# A nanobody against tetratricopeptide repeat protein 12

The surface that this nanobody covers on tetratricopeptide repeat protein 12 is largely helical, with aromatic and aliphatic side chains lying among charged ones. The starting binder meets it through its CDR2 and CDR3 loops. All structures and outcomes here are computational predictions, with no experimental measurement behind them.

Target: MDKNAWMASVERDAAERAHDKRVRRERAQTLKTRAAKAFRRGDYSGALSCYNKALEQIKDDPTVYCDRALTNVKLKDYQKVFPDCETALRLNEKSYKARIYKAKAHKELEEIDKYEESRKELEEIFPQHKELTDYFLNKKEESEEEN

Starting binder: QVQLVESGGGLVQAGGSLRLSCAASGRTSSISRVGWFRQAQGKEREFVATIILPVGSTYYTNSVKGRFTISRDDATNTVYLQMNSLKPEDTAIYYCAASTIYEKLLGEYENDYAYWGQGTQVTVSS

Predicted complex (target, then binder):
Amino acid sequence: MDKNAWMASVERDAAERAHDKRVRRERAQTLKTRAAKAFRRGDYSGALSCYNKALEQIKDDPTVYCDRALTNVKLKDYQKVFPDCETALRLNEKSYKARIYKAKAHKELEEIDKYEESRKELEEIFPQHKELTDYFLNKKEESEEEN
Amino acid sequence: QVQLVESGGGLVQAGGSLRLSCAASGRTSSISRVGWFRQAQGKEREFVATIILPVGSTYYTNSVKGRFTISRDDATNTVYLQMNSLKPEDTAIYYCAASTIYEKLLGEYENDYAYWGQGTQVTVSS
């Protein structure tokens, strides 16, 4: 294969990967939208299923890990919150959602030392959100009130 | 159902000001968050600002901090976006959006919002 034919093959392969990535992102977006709708109607198991399928399509979107973490908070499956929050933080170390959902899970599991450490980090990194942090972490989860 | 109607868009010279309004009707008591997004021609729709109604907290994208202010009037179920020191780069269709789910927190992503207005054009001339 001469140099020009080799370069054309490399460019064609790159275009195919870009197309495939674009298709996977579109499928993931559809699933994210379906999951958000299920979440809004209180169908957290349905939302979880859709987020799982979305993450089969793409692995680099920290927002989906945060959304799945919150879905597991609503399902009271707090141990499953941590892997998603850790992945979200690896993808975006400044994620407010990942840090606060992790703190919520520690609180609900009665892991008081880790909860207080997480609160301290939230206040240090996001002092501008202190009122929202306090509102979210102090609000009782057993309320059936619609948002 | 919640319905949202934006108003207050228009043509303004660079350095000028506009105030956008987002009037909500329907089941407005369930709204926990209102956000503003914008879409410039040929670009993806992007987050601008949000207000979290239970606490009154606000959050802004970096490019508008210090220039834009989001506020609310609970008596009229209206949220405002005051836009000062406008730049040509602020030219876009501005959309308001509402969510009933407070647990989505800052609300900087489109999927955080269930209800959307039709948009209002803001054009900033040089």
């Amino acid at each position: 294969m001469d140099k020009n034919a080799w370069m054309a093959s490399v460019e064609r392969d790159a275009a195919e990967r870009a197309h495939d990535k674009r298709v996977r992102r579109e499928r993931a977006q559809t699933l994210k939208t379906r999951a958000a709708k299920a979440f809004r109607r209180g169908d957290y198991s349905g939302a979880l299923s859709c987020y799982n399928k979305a993450l089969e399509q793409i692995k680099d979107d920290p927002t989906v890990y945060c959304d799945r973490a919150l879905t597991n908070v609503k399902l009271k499956d707090y141990q499953k919150v941590f892997p998603d929050c850790e992945t979200a933080l690896r993808l975006n170390e400044k994620s407010y959602k990942a840090r606060i959902y992790k703190a919520k899970a520690h609180k609900e599991l009665e892991e008081i030392d880790k909860y207080e450490e997480s609160r301290k980090e939230l206040e240090e990194i996001f002092p501008q959100h202190k009122e929202l942090t306090d509102y979210f972490l102090n609000k009782k989860e057993e309320s059936e009130e619609e948002n | 159902q919640v319905q949202l109607v934006e108003s207050g868009g228009g043509l303004v010279q660079a350095g000028g000001s506009l105030r956008l309004s987002c009037a909500a009707s329907g089941r407005t008591s369930s709204i926990s968050r209102v956000g503003w997004f914008r879409q410039a021609q040929g670009k993806e729709r992007e987050f601008v600002a949000t207000i979290i109604l239970p606490v009154g907290s606000t959050y802004y994208t970096n490019s508008v901090k210090g220039r834009f202010t989001i506020s609310r009037d609970d008596a009229t179920n209206t949220v405002y976006l005051q836009m000062n020191s406008l730049k040509p780069e602020d030219t876009a269709i501005y959309y308001c959006a509402a969510s009933t789910i407070y647990e989505k927190l800052l609300g900087e992503y489109e999927n955080d919002y269930a209800y959307w207005g039709q948009g209002t054009q803001v054009t900033v001339s040089s």

Each round alters the incumbent, the best design so far, and is judged against it. Numbering is sequential along each chain and follows no antibody scheme.

## Round 1: tyrosine 102 to phenylalanine

Predicted binding is unchanged, and tyrosine stays. Both rings at this CDR3 position lie against target Tyr135, Phe136 and Lys139, with phenylalanine also reaching Leu132, so the hydroxyl appears dispensable.

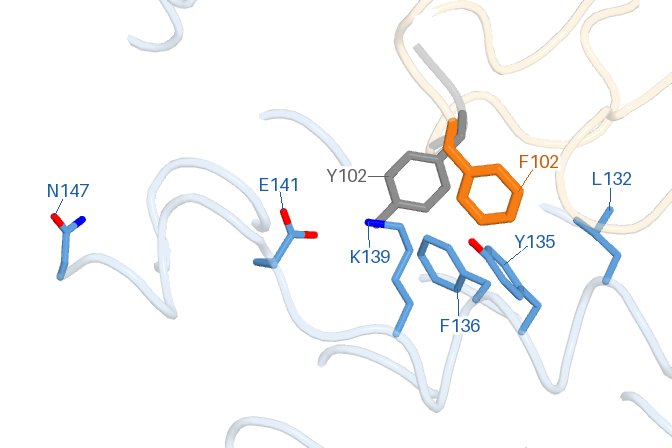
Tyrosine 102 (gray) to phenylalanine (orange), with target residues including Leu132, Tyr135, Phe136 and Lys139 in blue. Only one of the repeated predictions is pictured each time, with dashes for its possible hydrogen bonds; some don't hold up in repeat predictions, and the text doesn't count them.

## Round 2: tyrosine 109 to glutamate

The modelled interface improves, and the change is kept. Either CDR3 side chain rests on target Thr63, so direct contacts do not explain the gain. An acid may suit the nearby target lysines.

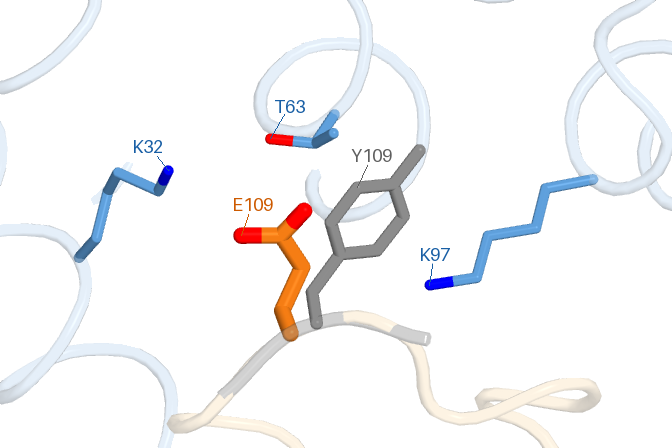
Tyrosine 109 to glutamate, with target Lys32, Thr63 and Lys97.

## Round 3: serine 57 to lysine, isoleucine 101 to methionine, aspartate 112 to glutamine

Predicted binding is greatly reduced, and the incumbent stands. In CDR2, Lys57 gains a hydrogen bond to the backbone of target Gln128. In CDR3, Met101 still meets target Phe39 and Arg40, but Gln112 forfeits the salt bridge to target Lys97, and neighbouring Asn111 loses its hydrogen bond to target Thr33. These polar losses may matter, although no change is tested alone.

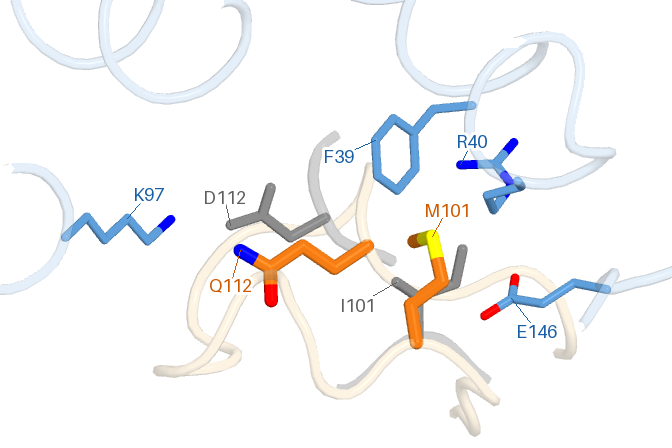
Isoleucine 101 to methionine and aspartate 112 to glutamine, with target Phe39, Arg40 and Lys97.

## Round 4: valine 55 to isoleucine, leucine 105 to methionine, tyrosine 113 to aspartate

This variant is expected to be a much weaker binder and is discarded. It cannot be placed reliably on the target, leaving the cause uncertain. One candidate is disturbance of CDR3 Leu105, which in the incumbent nestles among target Tyr96, Lys97, Tyr101, Leu132 and Phe136.

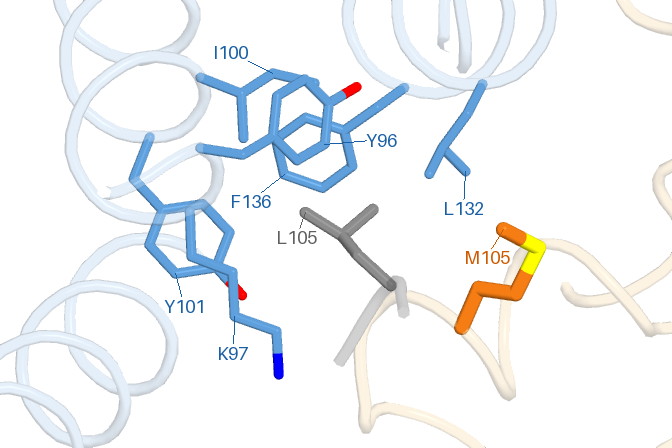
Leucine 105 to methionine, with target Tyr96, Lys97, Tyr101, Leu132 and Phe136.

## Round 5: tyrosine 102 to glycine

The predicted effect is strongly negative, so tyrosine remains. Glycine gives up the packing against target Tyr135, Phe136 and Lys139, and binder Ile52 parts from target Leu132. Since phenylalanine is tolerated, the ring is probably what counts, though glycine may also loosen the loop.

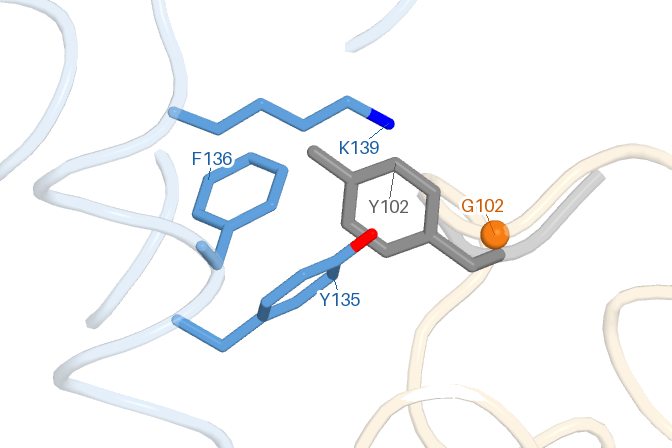
Tyrosine 102 to glycine, with target Tyr135, Phe136 and Lys139.

## Round 6: valine 55 to isoleucine, isoleucine 101 to valine, lysine 104 to tyrosine

Predicted binding is improved, and all three changes carry forward. Binder Ile55 keeps valine's partners, while Val101 only grazes target Phe39 and Arg40. Binder Tyr104 retains packing with target Phe39 and Leu70 but loses lysine's salt bridge to Asp67 and backbone hydrogen bond to Lys97.

Elsewhere, binder Ser57 gains a hydrogen bond to target Glu131, and binder Leu105 and Leu106 reach target Ile100 and Leu132 respectively. Better packing may outweigh the lost charge pair, but this round cannot apportion credit.

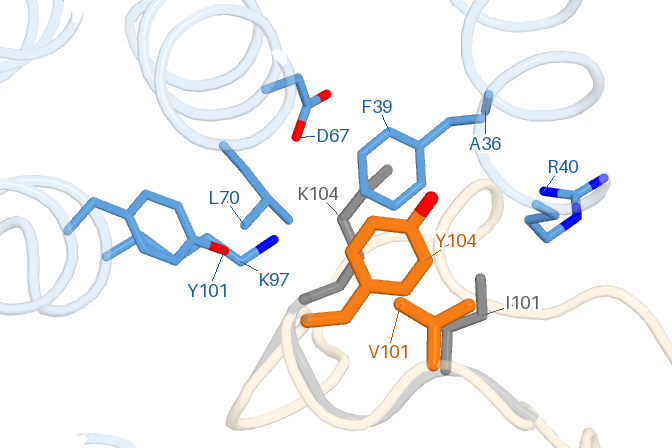
Lysine 104 to tyrosine and isoleucine 101 to valine, with target Phe39, Arg40, Asp67 and Leu70.

## Round 7: isoleucine 52 to valine

The predicted effect is neutral, and isoleucine stays. Although a carbon shorter, valine at this CDR2 position still reaches target Leu132, which apparently suffices.

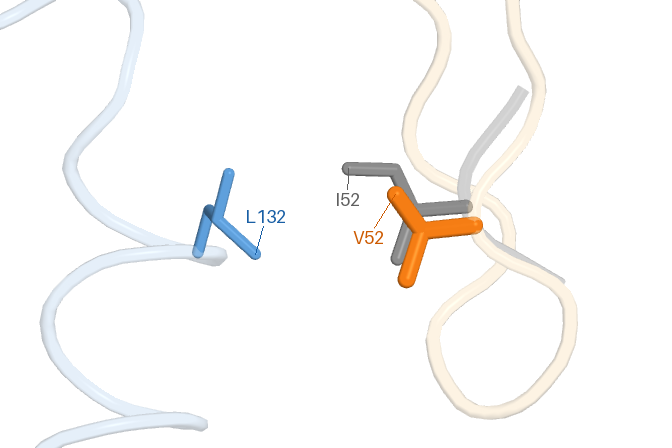
Isoleucine 52 to valine, with target Leu132.

## Round 8: leucine 106 to glycine

The modelled interface deteriorates sharply, and the change is dropped. This CDR3 leucine covers target Tyr96, His129 and Leu132, whereas glycine merely brushes Lys97. Lost nonpolar burial is the likely cost.

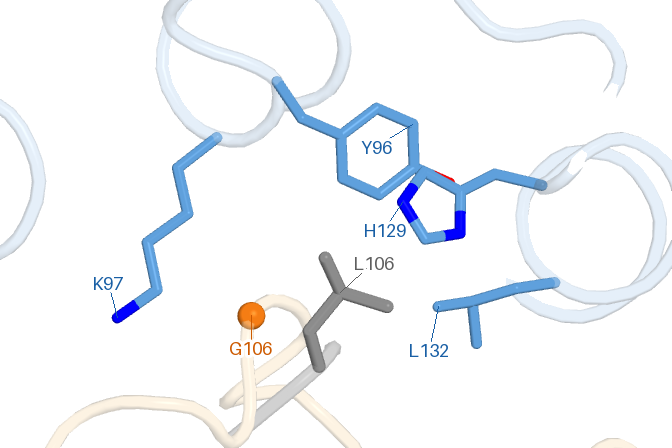
Leucine 106 to glycine, with target Tyr96, Lys97, His129 and Leu132.

## Round 9: isoleucine 52 to alanine

Predicted binding is reduced, so isoleucine is retained. Alanine loses touch with target Leu132, as does binder Leu106, and binder Ser57 loses its hydrogen bond to target Glu131. The position seems to need roughly the reach of valine or isoleucine.

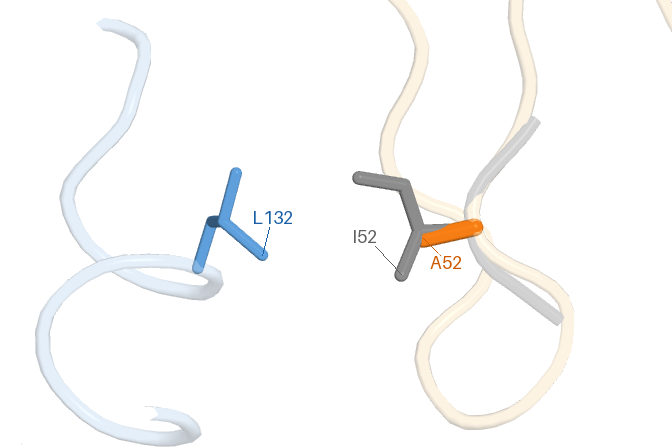
Isoleucine 52 to alanine, with target Leu132.

## Round 10: arginine 33 to methionine

The predicted effect is positive, and methionine joins the incumbent. Neither side chain at this CDR1 position consistently touches the target, but binder Val101 now settles against target Arg40. The benefit is presumably indirect, perhaps through the seating of CDR3.

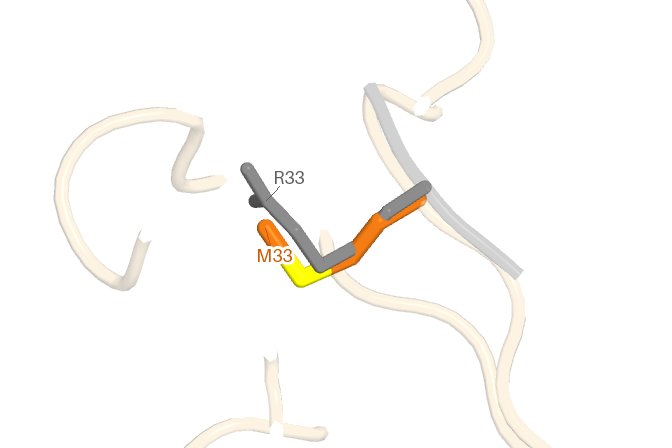
Arginine 33 to methionine, with no target residue near enough to draw.

## Round 11: asparagine 111 to aspartate

Predicted binding is essentially unchanged, leaving asparagine in place. Aspartate preserves this CDR3 position's contacts with target Thr33, Ala36 and Arg40 and adds a hydrogen bond to Gln29. Binder Glu109 meanwhile leaves target Thr63, possibly offsetting the addition.

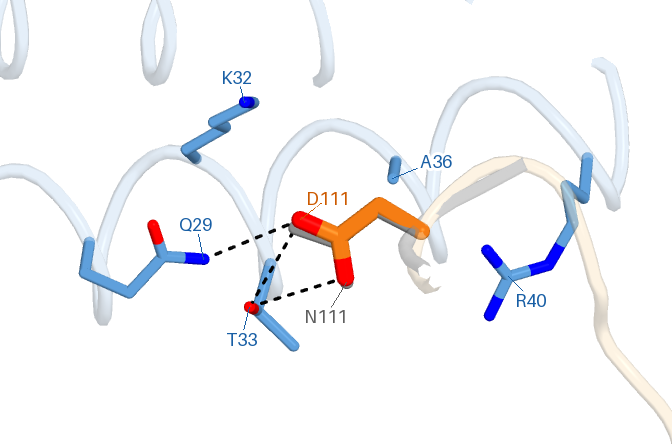
Asparagine 111 to aspartate, with target Gln29, Thr33, Ala36 and Arg40.

## Round 12: serine 57 to threonine

The modelled interface holds level, and serine stays. Threonine replaces the hydrogen bond to target Glu131 with packing against the same residue, apparently an even exchange.

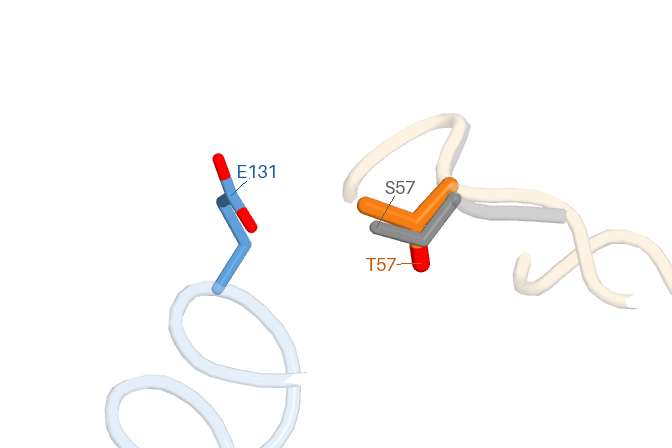
Serine 57 to threonine, with target Glu131.

## Round 13: glutamate 103 to tyrosine

A much weaker binder is expected, and glutamate is kept. Tyrosine at this CDR3 position still lies against target Leu70 and Phe136, but the salt bridge to target Lys74 becomes simple packing, and the backbone hydrogen bond to target Tyr101 disappears. Bulk seems a poor substitute for these polar interactions.

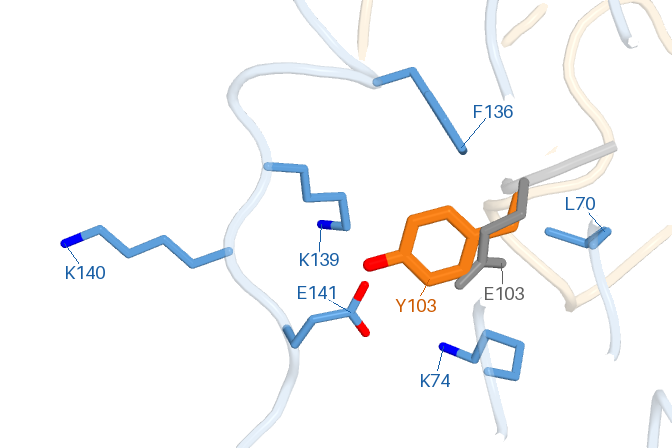
Glutamate 103 to tyrosine, with target Leu70, Lys74 and Phe136.

## Round 14: glutamate 103 to threonine, aspartate 112 to serine, tyrosine 113 to aspartate

Predicted binding is severely reduced, and the set is rejected. The binder shifts, and its salt bridges to target Lys74 and Lys97 both vanish. New contacts, including those of binder Asp113 with target Ala36 and Arg40, apparently cannot compensate, though the individual effects remain entangled.

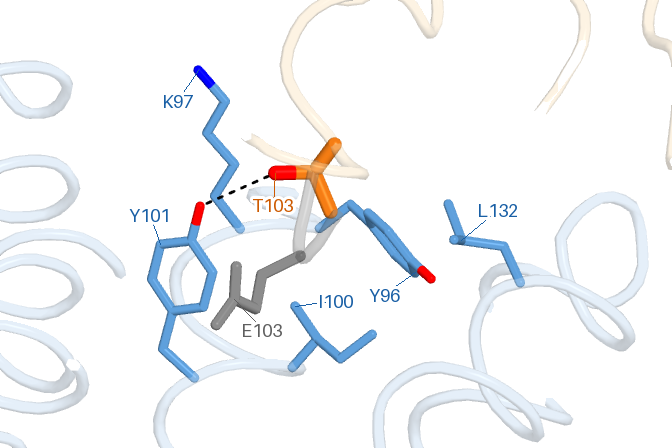
Glutamate 103 to threonine, the old binder overlaid on the new pose, with target Tyr96, Lys97 and Tyr101.

## Round 15: isoleucine 55 to valine

This reversal leaves predicted binding about the same, and isoleucine remains. Valine keeps target Glu131 and Tyr135 as partners but releases Leu132. The extra carbon therefore probably contributes little to the gain of round 6.

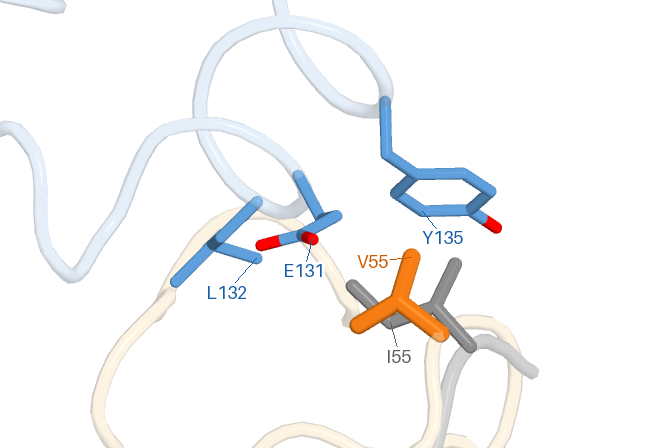
Isoleucine 55 to valine, with target Glu131, Leu132 and Tyr135.

## Round 16: tyrosine 104 to lysine

With this reversal the modelled interface deteriorates, so tyrosine stays. Lysine recovers its salt bridge to target Asp67 and backbone hydrogen bond to Lys97, while binder Leu105 withdraws from target Ile100. Tested alone, tyrosine is favored, perhaps because stripping water from a charge beside target Phe39 and Leu70 costs more than the bridge repays.

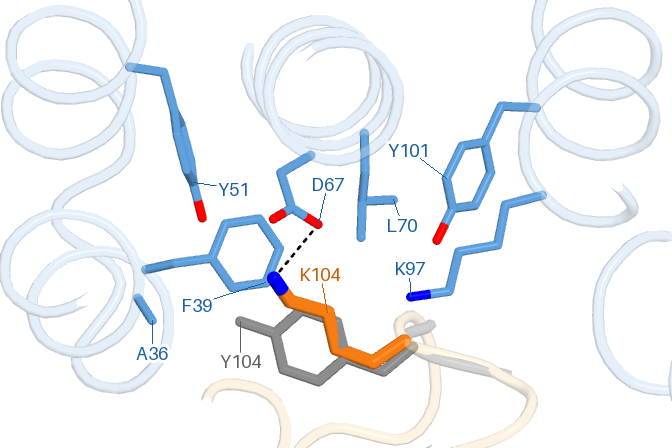
Tyrosine 104 to lysine, with target Phe39, Asp67, Leu70 and Lys97.

## Round 17: serine 57 to aspartate, tyrosine 104 to isoleucine, aspartate 112 to serine

The predicted effect is strongly negative, and nothing is adopted. No dependable binding arrangement emerges, so explanations are tentative. The changes put an acid where serine bonds to target Glu131, remove the ring beside target Phe39, and deprive target Lys97 of its charge partner.

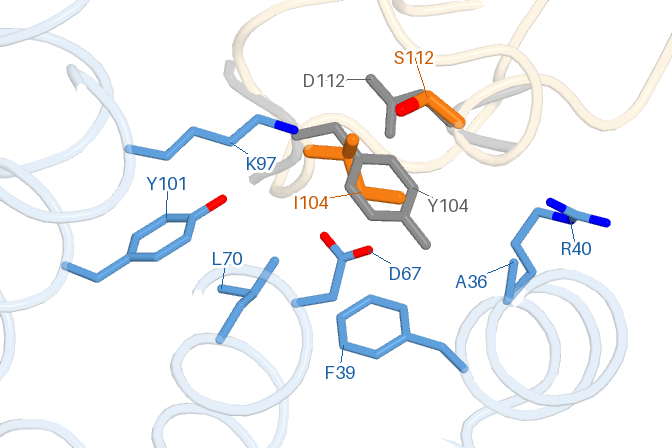
Tyrosine 104 to isoleucine and aspartate 112 to serine, with target Phe39, Asp67, Leu70 and Lys97.

## Round 18: tyrosine 104 to phenylalanine, aspartate 112 to tyrosine, tyrosine 113 to arginine

The variant is expected to be a far weaker binder, and the incumbent stands. The nanobody moves, taking its Phe104 away from target Phe39 and Leu70. The salt bridge to target Lys97 is lost, and binder Arg113 finds no lasting partner. The decline cannot be assigned to any one change.

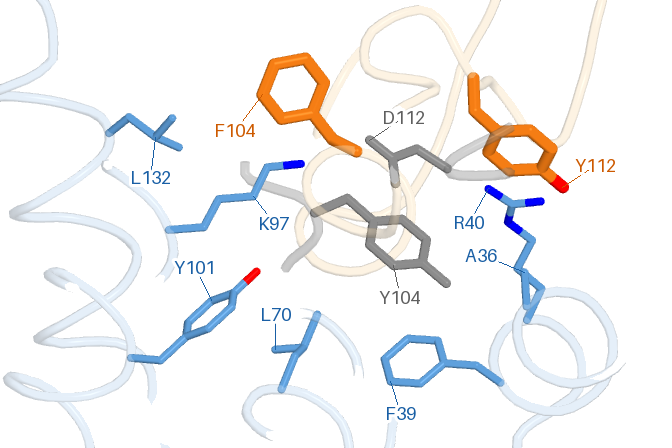
Tyrosine 104 to phenylalanine and aspartate 112 to tyrosine, with target Phe39, Arg40, Lys97 and Leu132.

## The final design and the target's preferences

The best design is the incumbent from round 10, confidently modelled and expected to be a much stronger binder than the start. It carries arginine 33 to methionine, valine 55 to isoleucine, isoleucine 101 to valine, lysine 104 to tyrosine and tyrosine 109 to glutamate.

Final binder: QVQLVESGGGLVQAGGSLRLSCAASGRTSSISMVGWFRQAQGKEREFVATIILPIGSTYYTNSVKGRFTISRDDATNTVYLQMNSLKPEDTAIYYCAASTVYEYLLGEEENDYAYWGQGTQVTVSS

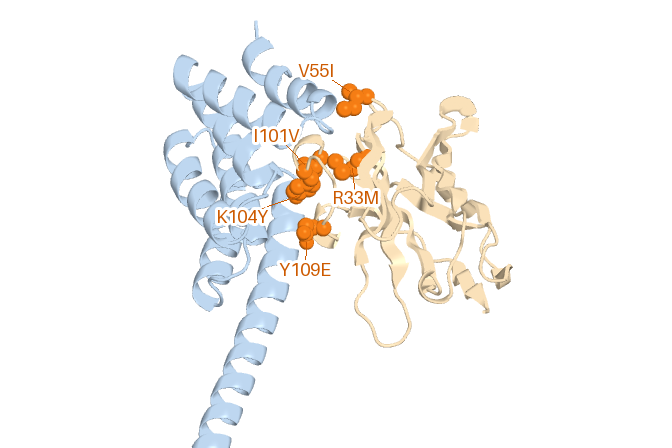
The final complex, with the target pale blue, the binder pale orange and side chains differing from the start as orange spheres.

The predictions favor a largely nonpolar CDR3 core: an aromatic ring at binder position 102 against target Tyr135 and Phe136, tyrosine over lysine at 104, and leucine at 106. Binder Leu105 sits centrally but is never changed alone. In CDR2, isoleucine or valine serves at 52 and 55. Methionine at 33 and glutamate at 109 are also favored, for less evident reasons.

Among charged groups, the predictions favor binder Glu103 opposite target Lys74 and probably binder Asp112 opposite target Lys97, although the latter is only altered in combination. They argue against glycine at binder positions 102 or 106, alanine at 52, and giving up either of those acids.